The binder covers a mixed surface on its target, a NUDIX hydrolase from Actinomycetes: a stretch of beta strands, neighboring loops rich in charged residues, and the edge of a helix. The binder itself is a 120-residue nanobody.

Target sequence: MDLLPFDEYVRSLNRKRMSAGVLFRDEADRVLFVEPSYKPHWDIPGGACEEGEPPWRTAAREVTEEVGIDRPLGNLLVIDYIPDDSRMPEGMAYVFDGGQVTEAEIKALTITDPEILSVELLPLDTAALRLKPILARRIAVALDAARAGELLICEDGRRVAQ

Starting nanobody: EVQLVESGGGVVQPGGSLRLSCAASGFTLSEFDVSWVRQAPGKGPEWVSSIEVDDGELLYADSVKGRFTISRDNSKNTLYLQMNSLRPEDTALYYCAKEGPDSMYGYDLSSQGTLVTVSS

This is the structural model for those sequences.
């Protein structure tokens, strides 16, 4: 193996993009989804990590911006490795526990972000047709993680053997 | 060098038609989820139509179903939007966008936009 000069070595290091989302749920395990104005698929509150922004700050910032909930996040539920598929580079997605919310709390929210058309508590099975498949799989694992009080590791939204 | 460049906007009367084009360079358009998005003055962005990468499914917002047709010409690396039966409420800046690796977190490339004005 050839050793590189330090600057070339630093530039040669692989990078992964990161995103962070938050699982809010009610007593019946309905999940809080957001309906974006600008794309066809629904999401959970969250977004891409900005430069210099770790996933836990991304998660808190996006929740405040998108749904106006301002409270501490819980534990990390899921780390999901998103493989390179020759079309998009590999990435990491993080899902944090937002804890429980009620229908009344959600209906009382004032949504000020023009990119959010609505928010809704839905059973995952009902929402799944509105989600990209990887997200639906990731949320299913996040719900399992929340019930078990664990952190679960995924690849492409599927649990890895441990 | 990676970009999306749109064209075809203009002024039309209600009931008229326009065809928008969006040429991609620096990447292969057919390898990504691609969309048309519009933004009316003083409003947020509104999704209009998409082509899904995995199965080629054509998706439309309810407000444009039956009037707009999305298509892609892979040999020209170009996305199209045929807009028929235009209404005043279709007036907006139209742009095309490429979706990122995790779609819940937004588009990672968009064009600057072409203005469509529908007025009598």
């Amino acid at each position: 193996m050839d050793l590189l000069p330090f600057d070339e070595y630093v530039r040669s290091l692989n990078r992964k993009r990161m995103s962070a989302g938050v699982l809010f749920r009610d007593e019946a395990d309905r999940v809080l989804f957001v309906e974006p104005s600008y794309k066809p698929h629904w999401d959970i509150p969250g977004g891409a990590c900005e430069e210099g922004e770790p996933p836990w700050r991304t998660a808190a910032r996006e929740v405040t911006e998108e749904v106006g909930i301002d409270r501490p996040l819980g534990n990390l539920l899921v780390i999901d490795y998103i493989p390179d598929d020759s079309r998009m580079p590999e990435g990491m997605a993080y899902v944090f526990d937002g804890g429980q919310v009620t229908e009344a709390e959600i209906k009382a929210l004032t949504i000020t972000d023009p990119e959010i058309l609505s928010v809704e508590l839905l059973p995952l099975d009902t929402a799944a047709l509105r989600l990209k498949p990887i997200l639906a799989r990731r949320i299913a694992v996040a719900l399992d993680a929340a019930r078990a009080g664990e952190l679960l590791i995924c690849e492409d939204g599927r649990r890895v053997a441990q | 060098e990676v970009q999306l460049v749109e064209s075809g906007g203009g002024v039309v009367q209600p009931g008229g038609s326009l065809r928008l084009s969006c040429a991609a360079s620096g990447f292969t358009l057919s390898e990504f989820d691609v969309s048309w998005v519009r933004q009316a003055p003083g409003k947020g962005p509104e999704w209009v139509s998409s082509i899904e990468v995995d199965d080629g499914e054509l998706l439309y917002a309810d407000s444009v179903k039956g009037r707009f047709t999305i298509s892609r010409d892979n040999s020209k690396n170009t996305l199209y939007l045929q807009m028929n039966s235009l209404r005043p409420e279709d007036t907006a800046l139209y742009y095309c966008a490429k979706e990122g690796p995790d779609s819940m977190y937004g588009y990672d490339l968009s064009s600057q936009g072409t203005l469509v004005t529908v007025s009598s």

All structures and binding outcomes here are computed, not measured. Each mutant is built from the current lead, the best design so far, and compared with it. Numbering is sequential along each chain and follows no antibody scheme.

## Mutant 1: P101W

The binder's Pro101 has no steady contact with the target. As far as predicted binding goes, P101W is neutral. The tryptophan lies against the target's Arg17, Ile82, Asp85 and Met88, while binder Met104 loses touch with target Gly46. Gain and loss may cancel out, and the starting design remains the current lead.

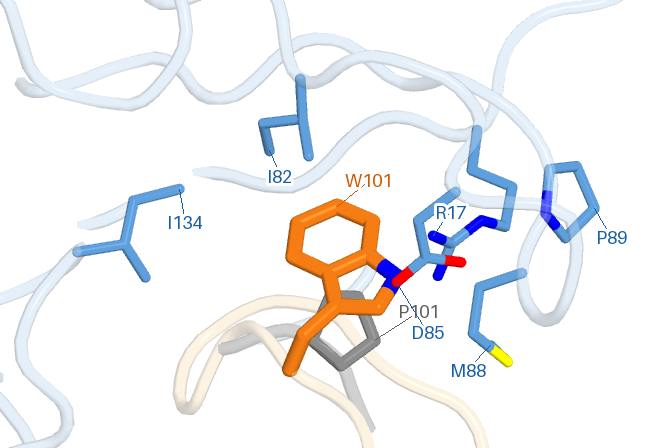
P101W near target Arg17, Ile82, Asp85 and Met88, with the old side chain overlaid in gray, the new one orange and target residues blue. Throughout, dashed lines are the polar contacts of just the one model drawn; the discussion ignores those that don't recur across predictions.

## Mutant 2: E99N

The binder's Glu99 forms a salt bridge with target Lys132. With E99N, the binder likely ranks above the current lead, and the swap is kept.

Asn99 only grazes target Lys39, but the whole pose shifts. Binder Glu52 now pairs with Lys132, and binder Glu31 and Pro101 reach target Arg87. Some contacts go, including the salt bridge from binder Asp102 to target Arg138. The benefit probably comes from this repositioning more than from the asparagine's own contacts.

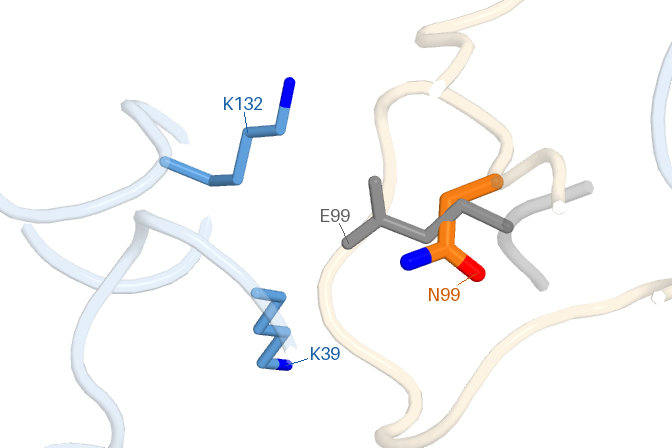
E99N beside target Lys39 and Lys132.

## Mutant 3: F32L

The binder's Phe32 rests against target Arg87 and Met88. The short version for F32L: likely worse binding. Leucine keeps Arg87 but loses Met88, and binder Pro101 also slips off Arg87. The smaller side chain may cover this loop less well than a flat ring.

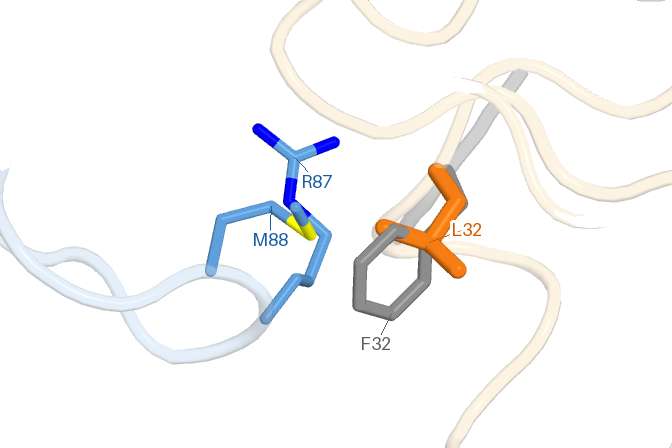
F32L with target Arg87 and Met88.

## Mutant 4: G106A

The binder's Gly106 brushes target Tyr38 and Lys39. G106A seems to diminish predicted affinity sharply. No reliable pose emerges, so contacts cannot explain the drop. With these neighbors, the binder's loop may struggle to accommodate an added methyl group.

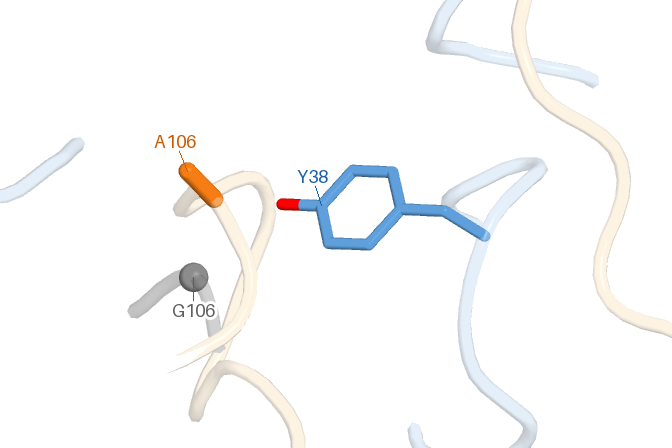
G106A laid onto the earlier pose, next to target Tyr38.

## Mutant 5: F32Y

This swap adds a hydroxyl to binder Phe32, the ring against target Arg87 and Met88. The prediction for F32Y: affinity-reducing. Tyrosine hydrogen-bonds to the backbone of target Ser86 but loses Met88, and binder Glu31 lets go of Arg87. Satisfying the hydroxyl may pull the ring out of position.

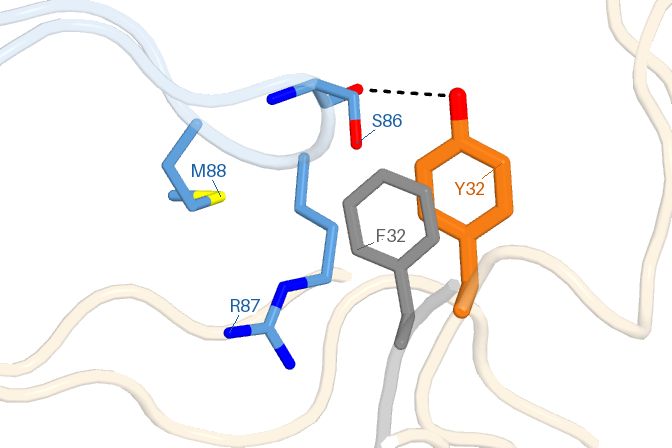
F32Y alongside target Ser86, Arg87 and Met88.

## Mutant 6: Y105R

The binder's Tyr105 nestles against target Ser19, Asp43, Gly46 and Gly47 and hydrogen-bonds to the backbone of Ile44. For binding the target, Y105R is predicted to be detrimental.

Arginine makes salt bridges with target Asp43 and Glu66, plus backbone hydrogen bonds, but it also brings its positive charge close to target Lys39. That repulsion and the missing ring probably outweigh the new bonds.

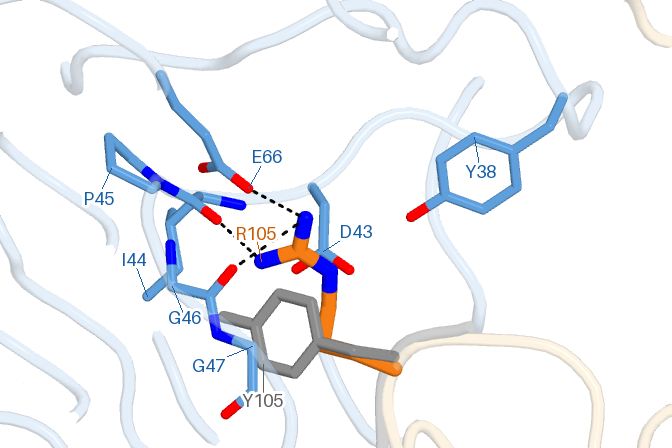
Y105R among target Asp43, Ile44, Gly46, Gly47 and Glu66.

## Mutant 7: G100P

The binder's Gly100 makes only glancing contact with target Met88. With G100P, the binder likely ranks far below the current lead. Its placement on the target becomes uncertain. Proline restricts the backbone, and may rule out a loop shape that glycine allows.

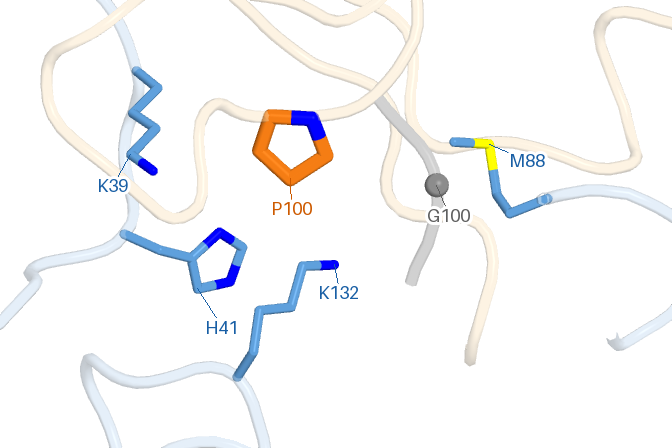
G100P laid onto the earlier pose, with target Lys39, His41, Met88 and Lys132.

## Mutant 8: M104F

The binder's Met104 lies across target Arg17, Met18, Ser19, Ile82 and Met92. In short, M104F likely leaves binding unchanged. Phenylalanine keeps all these partners except Met92, suggesting that either hydrophobic side chain can fill the space. The current lead keeps its methionine.

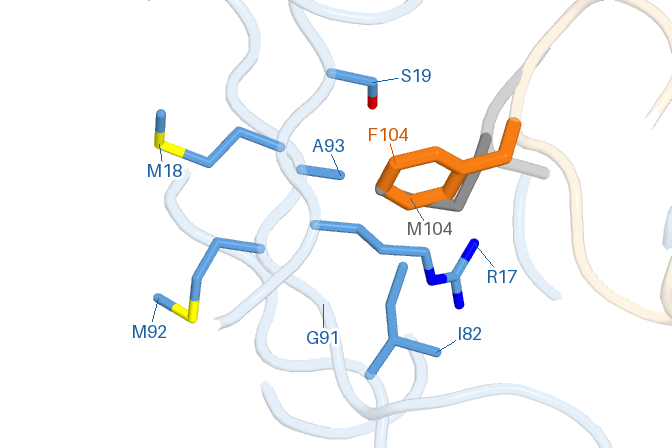
M104F near target Arg17, Met18, Ser19 and Ile82.

## Mutant 9: Y105G

This swap removes the side chain of binder Tyr105, which sits against target Ser19, Asp43, Gly46 and Gly47. Y105G appears to cut modelled affinity greatly. There is no dependable pose to inspect, but glycine presumably cannot replace the ring's packing or its hydrogen bond.

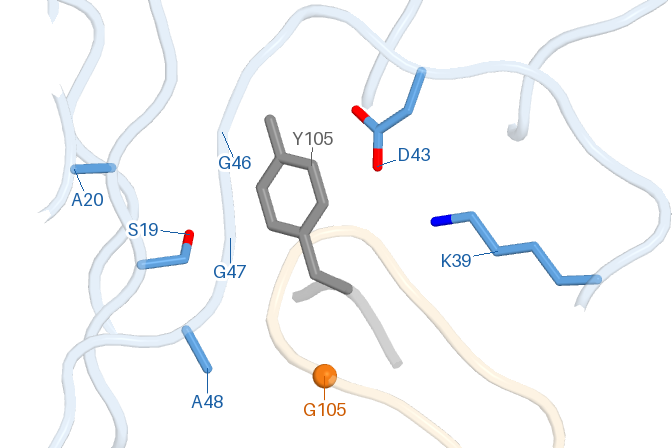
Y105G with target Ser19, Asp43, Gly46 and Gly47.

## Mutant 10: E31L

The binder's Glu31 leans on target Arg87 and makes a backbone hydrogen bond to it. The computed verdict on E31L: affinity-neutral. Leucine preserves both contacts, so the negative charge seems to matter little here. Glu31 stays.

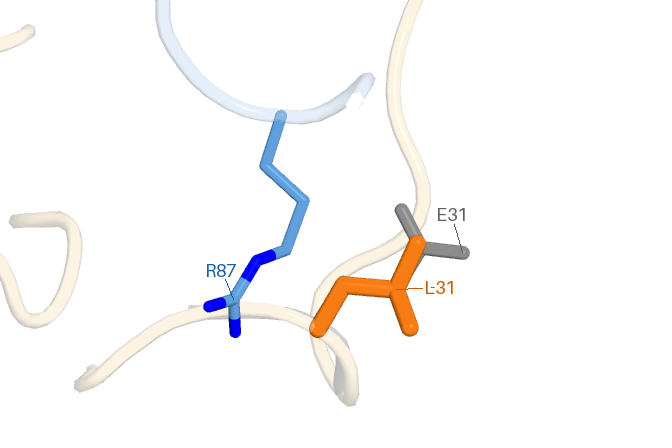
E31L beside target Arg87.

## Mutant 11: M104F+Y105G

The binder's Met104 and Tyr105 cover adjoining patches that meet at target Ser19. As far as modelled binding goes, M104F+Y105G is strongly detrimental. No trustworthy pose results. The single swaps point to the missing tyrosine as the likely cause, with phenylalanine next door unable to compensate.

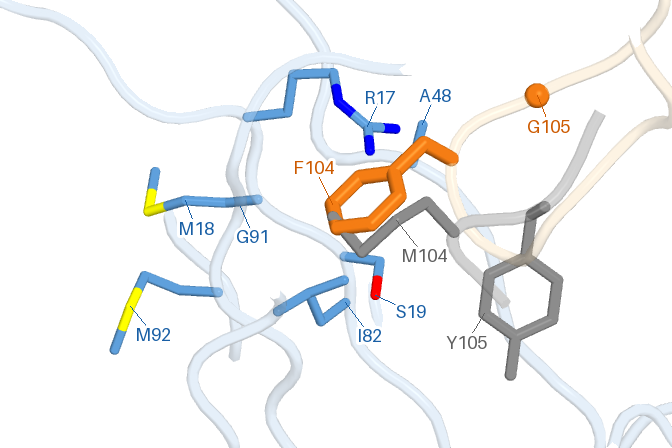
M104F+Y105G near target Arg17, Ser19, Ala48 and Ile82.

## Mutant 12: Y107V

The binder's Tyr107 rests on target Tyr38 and hydrogen-bonds to its backbone. With Y107V, the binder likely outranks the current lead, and the swap carries forward. Valine still touches Tyr38 but gives up the hydrogen bond, so the contacts do not explain the gain. A compact side chain may simply fit more comfortably.

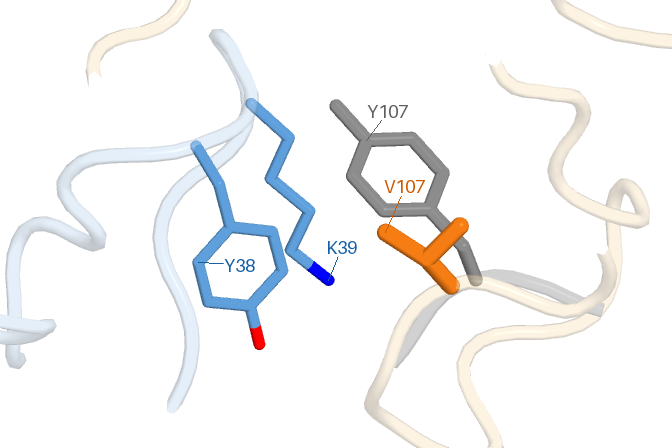
Y107V next to target Tyr38 and Lys39.

## Mutant 13: N99E

The binder's Asn99, which just reaches target Lys39, returns to glutamate. The short version for N99E: likely no change in binding. Glu99 forms a salt bridge with Lys39 and touches target Lys132, while binder Glu52 loses its bridge to Lys132. With Val107 in the binder this looks like an even trade, and the current lead stands.

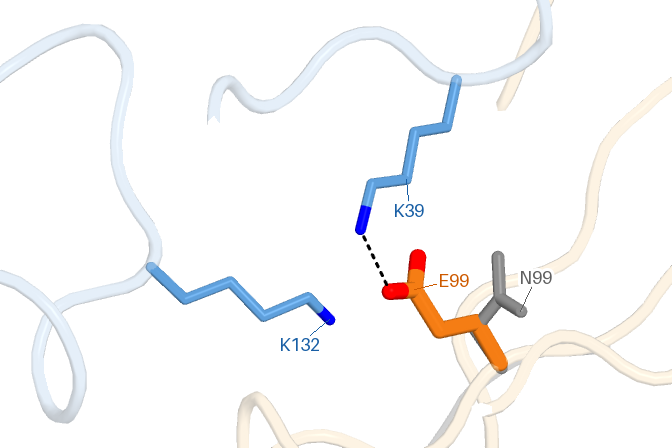
N99E with target Lys39 and Lys132.

## Mutant 14: N99E+G106A

The binder's Asn99 and Gly106 lightly touch target Lys39 and Tyr38, respectively. N99E+G106A seems to enhance predicted affinity, and both swaps are kept.

Glu99 again pairs with Lys39, while Ala106 skims target Arg17 and Met88. Elsewhere, binder Val37 meets target Tyr38 and binder Ser103 meets target Leu135. Since N99E alone is neutral, alanine appears to help in this setting, perhaps by adjusting the loop. The same swap fares badly alongside Asn99 and Tyr107, so its value seems to depend on the surrounding binder residues.

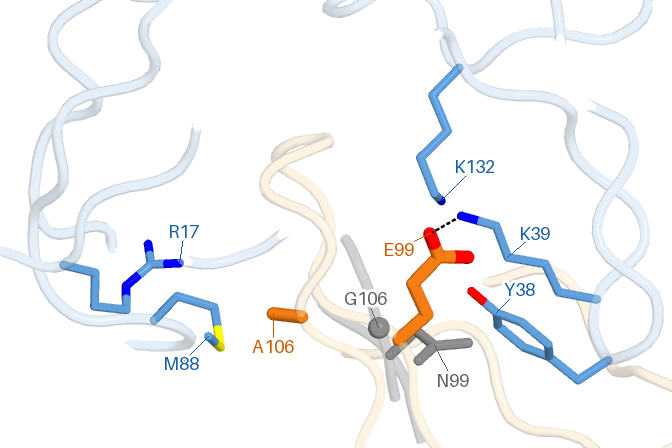
N99E+G106A among target Arg17, Tyr38, Lys39, Met88 and Lys132.

## Mutant 15: Y105G

In the updated lead, binder Tyr105 still contacts target Ser19, Asp43, Ile44, Gly46 and Gly47. The prediction for Y105G here: strongly affinity-reducing. Glycine makes no lasting contact with the target, and binder Phe32 loses target Met88. The ring probably helps seat the whole binder.

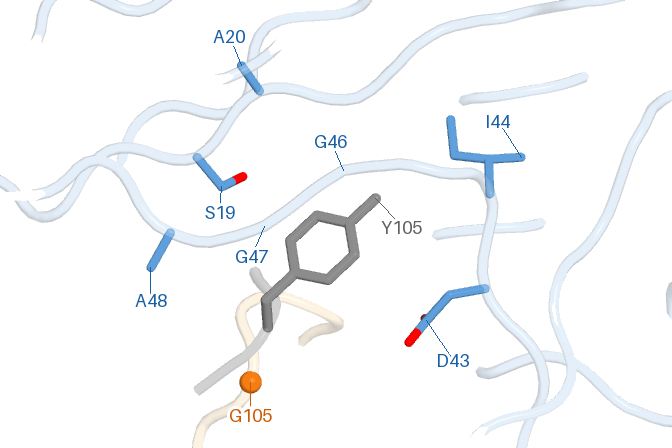
Y105G beside target Ser19, Asp43, Ile44 and Gly46.

## Mutant 16: M104W

The binder's Met104 now touches target Arg17, Met18, Ser19, Ile82, Gly91, Met92 and Ala93. For target binding, M104W is predicted to be highly detrimental.

Tryptophan keeps only Ser19 of these, settling against target Ala20, Gly21, Ile44, Gly46 and Gly47. The pose shifts, costing contacts at binder Phe32, Val37 and Asp102. The double ring may be too bulky for a site that accepts methionine or phenylalanine.

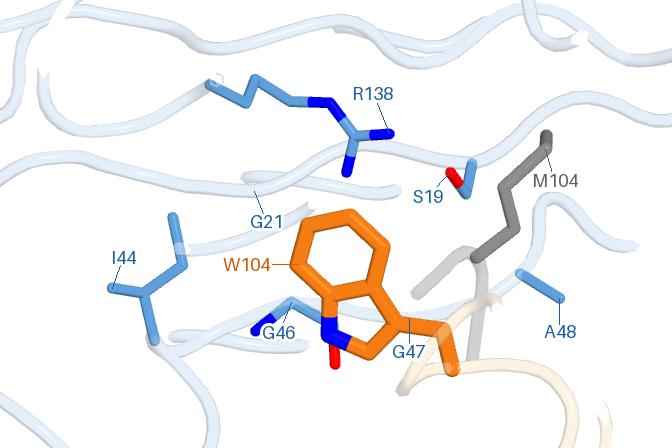
M104W near target Ser19, Gly21, Ile44, Gly46 and Gly47.

## Mutant 17: D102N

The binder's Asp102 forms a salt bridge with target Arg17, touches Ile82 and makes a backbone hydrogen bond to Arg138. With D102N, the binder likely ranks far below the current lead. The mutant cannot be placed reliably. Asparagine is nearly the same size as aspartate, which makes the lost charge the probable cause.

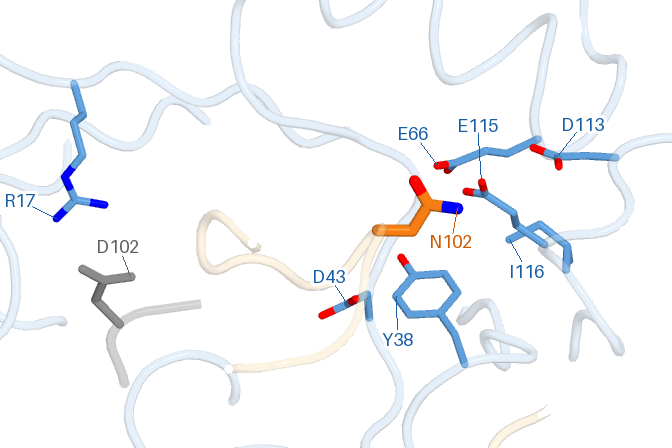
D102N laid onto the earlier pose, with target Arg17, Tyr38, Asp43 and Glu115.

## What this target wants

The best design overall is mutant 14, predicted to bind far better than the start. Position 99 has returned to glutamate, so the net change is G106A+Y107V.

Final nanobody: EVQLVESGGGVVQPGGSLRLSCAASGFTLSEFDVSWVRQAPGKGPEWVSSIEVDDGELLYADSVKGRFTISRDNSKNTLYLQMNSLRPEDTALYYCAKEGPDSMYAVDLSSQGTLVTVSS

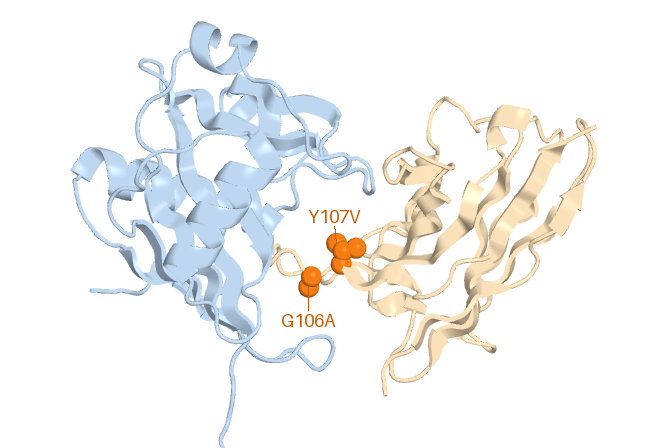
The final complex, with the target pale blue, the binder pale orange and the side chains changed by G106A+Y107V as orange spheres.

The predictions favor an interface built around three residues of the binder's long loop. Position 102 wants a negative charge facing target Arg17. Position 104 wants a hydrophobic side chain, methionine or phenylalanine, against the strands. Position 105 wants tyrosine, with its ring on target Gly46 and Gly47 and a hydrogen bond to the Ile44 backbone.

Around that core, the models prefer binder Phe32 against target Arg87 and Met88, compact Val107 on target Tyr38, and glycine at 100. Binder Pro45 and Trp47 hold the target loop from Ser37 to Pro40, and binder Asp33 pairs with target Lys132, though no swap tests them. Binder positions 31 and 101 tolerate the changes tried.

The predictions argue against neutralizing Asp102, replacing Tyr105 with glycine or arginine, and placing tryptophan at 104, proline at 100, or leucine or tyrosine at 32. Binder positions 99, 106 and 107 are best judged together, since alanine at 106 is favored with Glu99 and Val107 but strongly disfavored with Asn99 and Tyr107.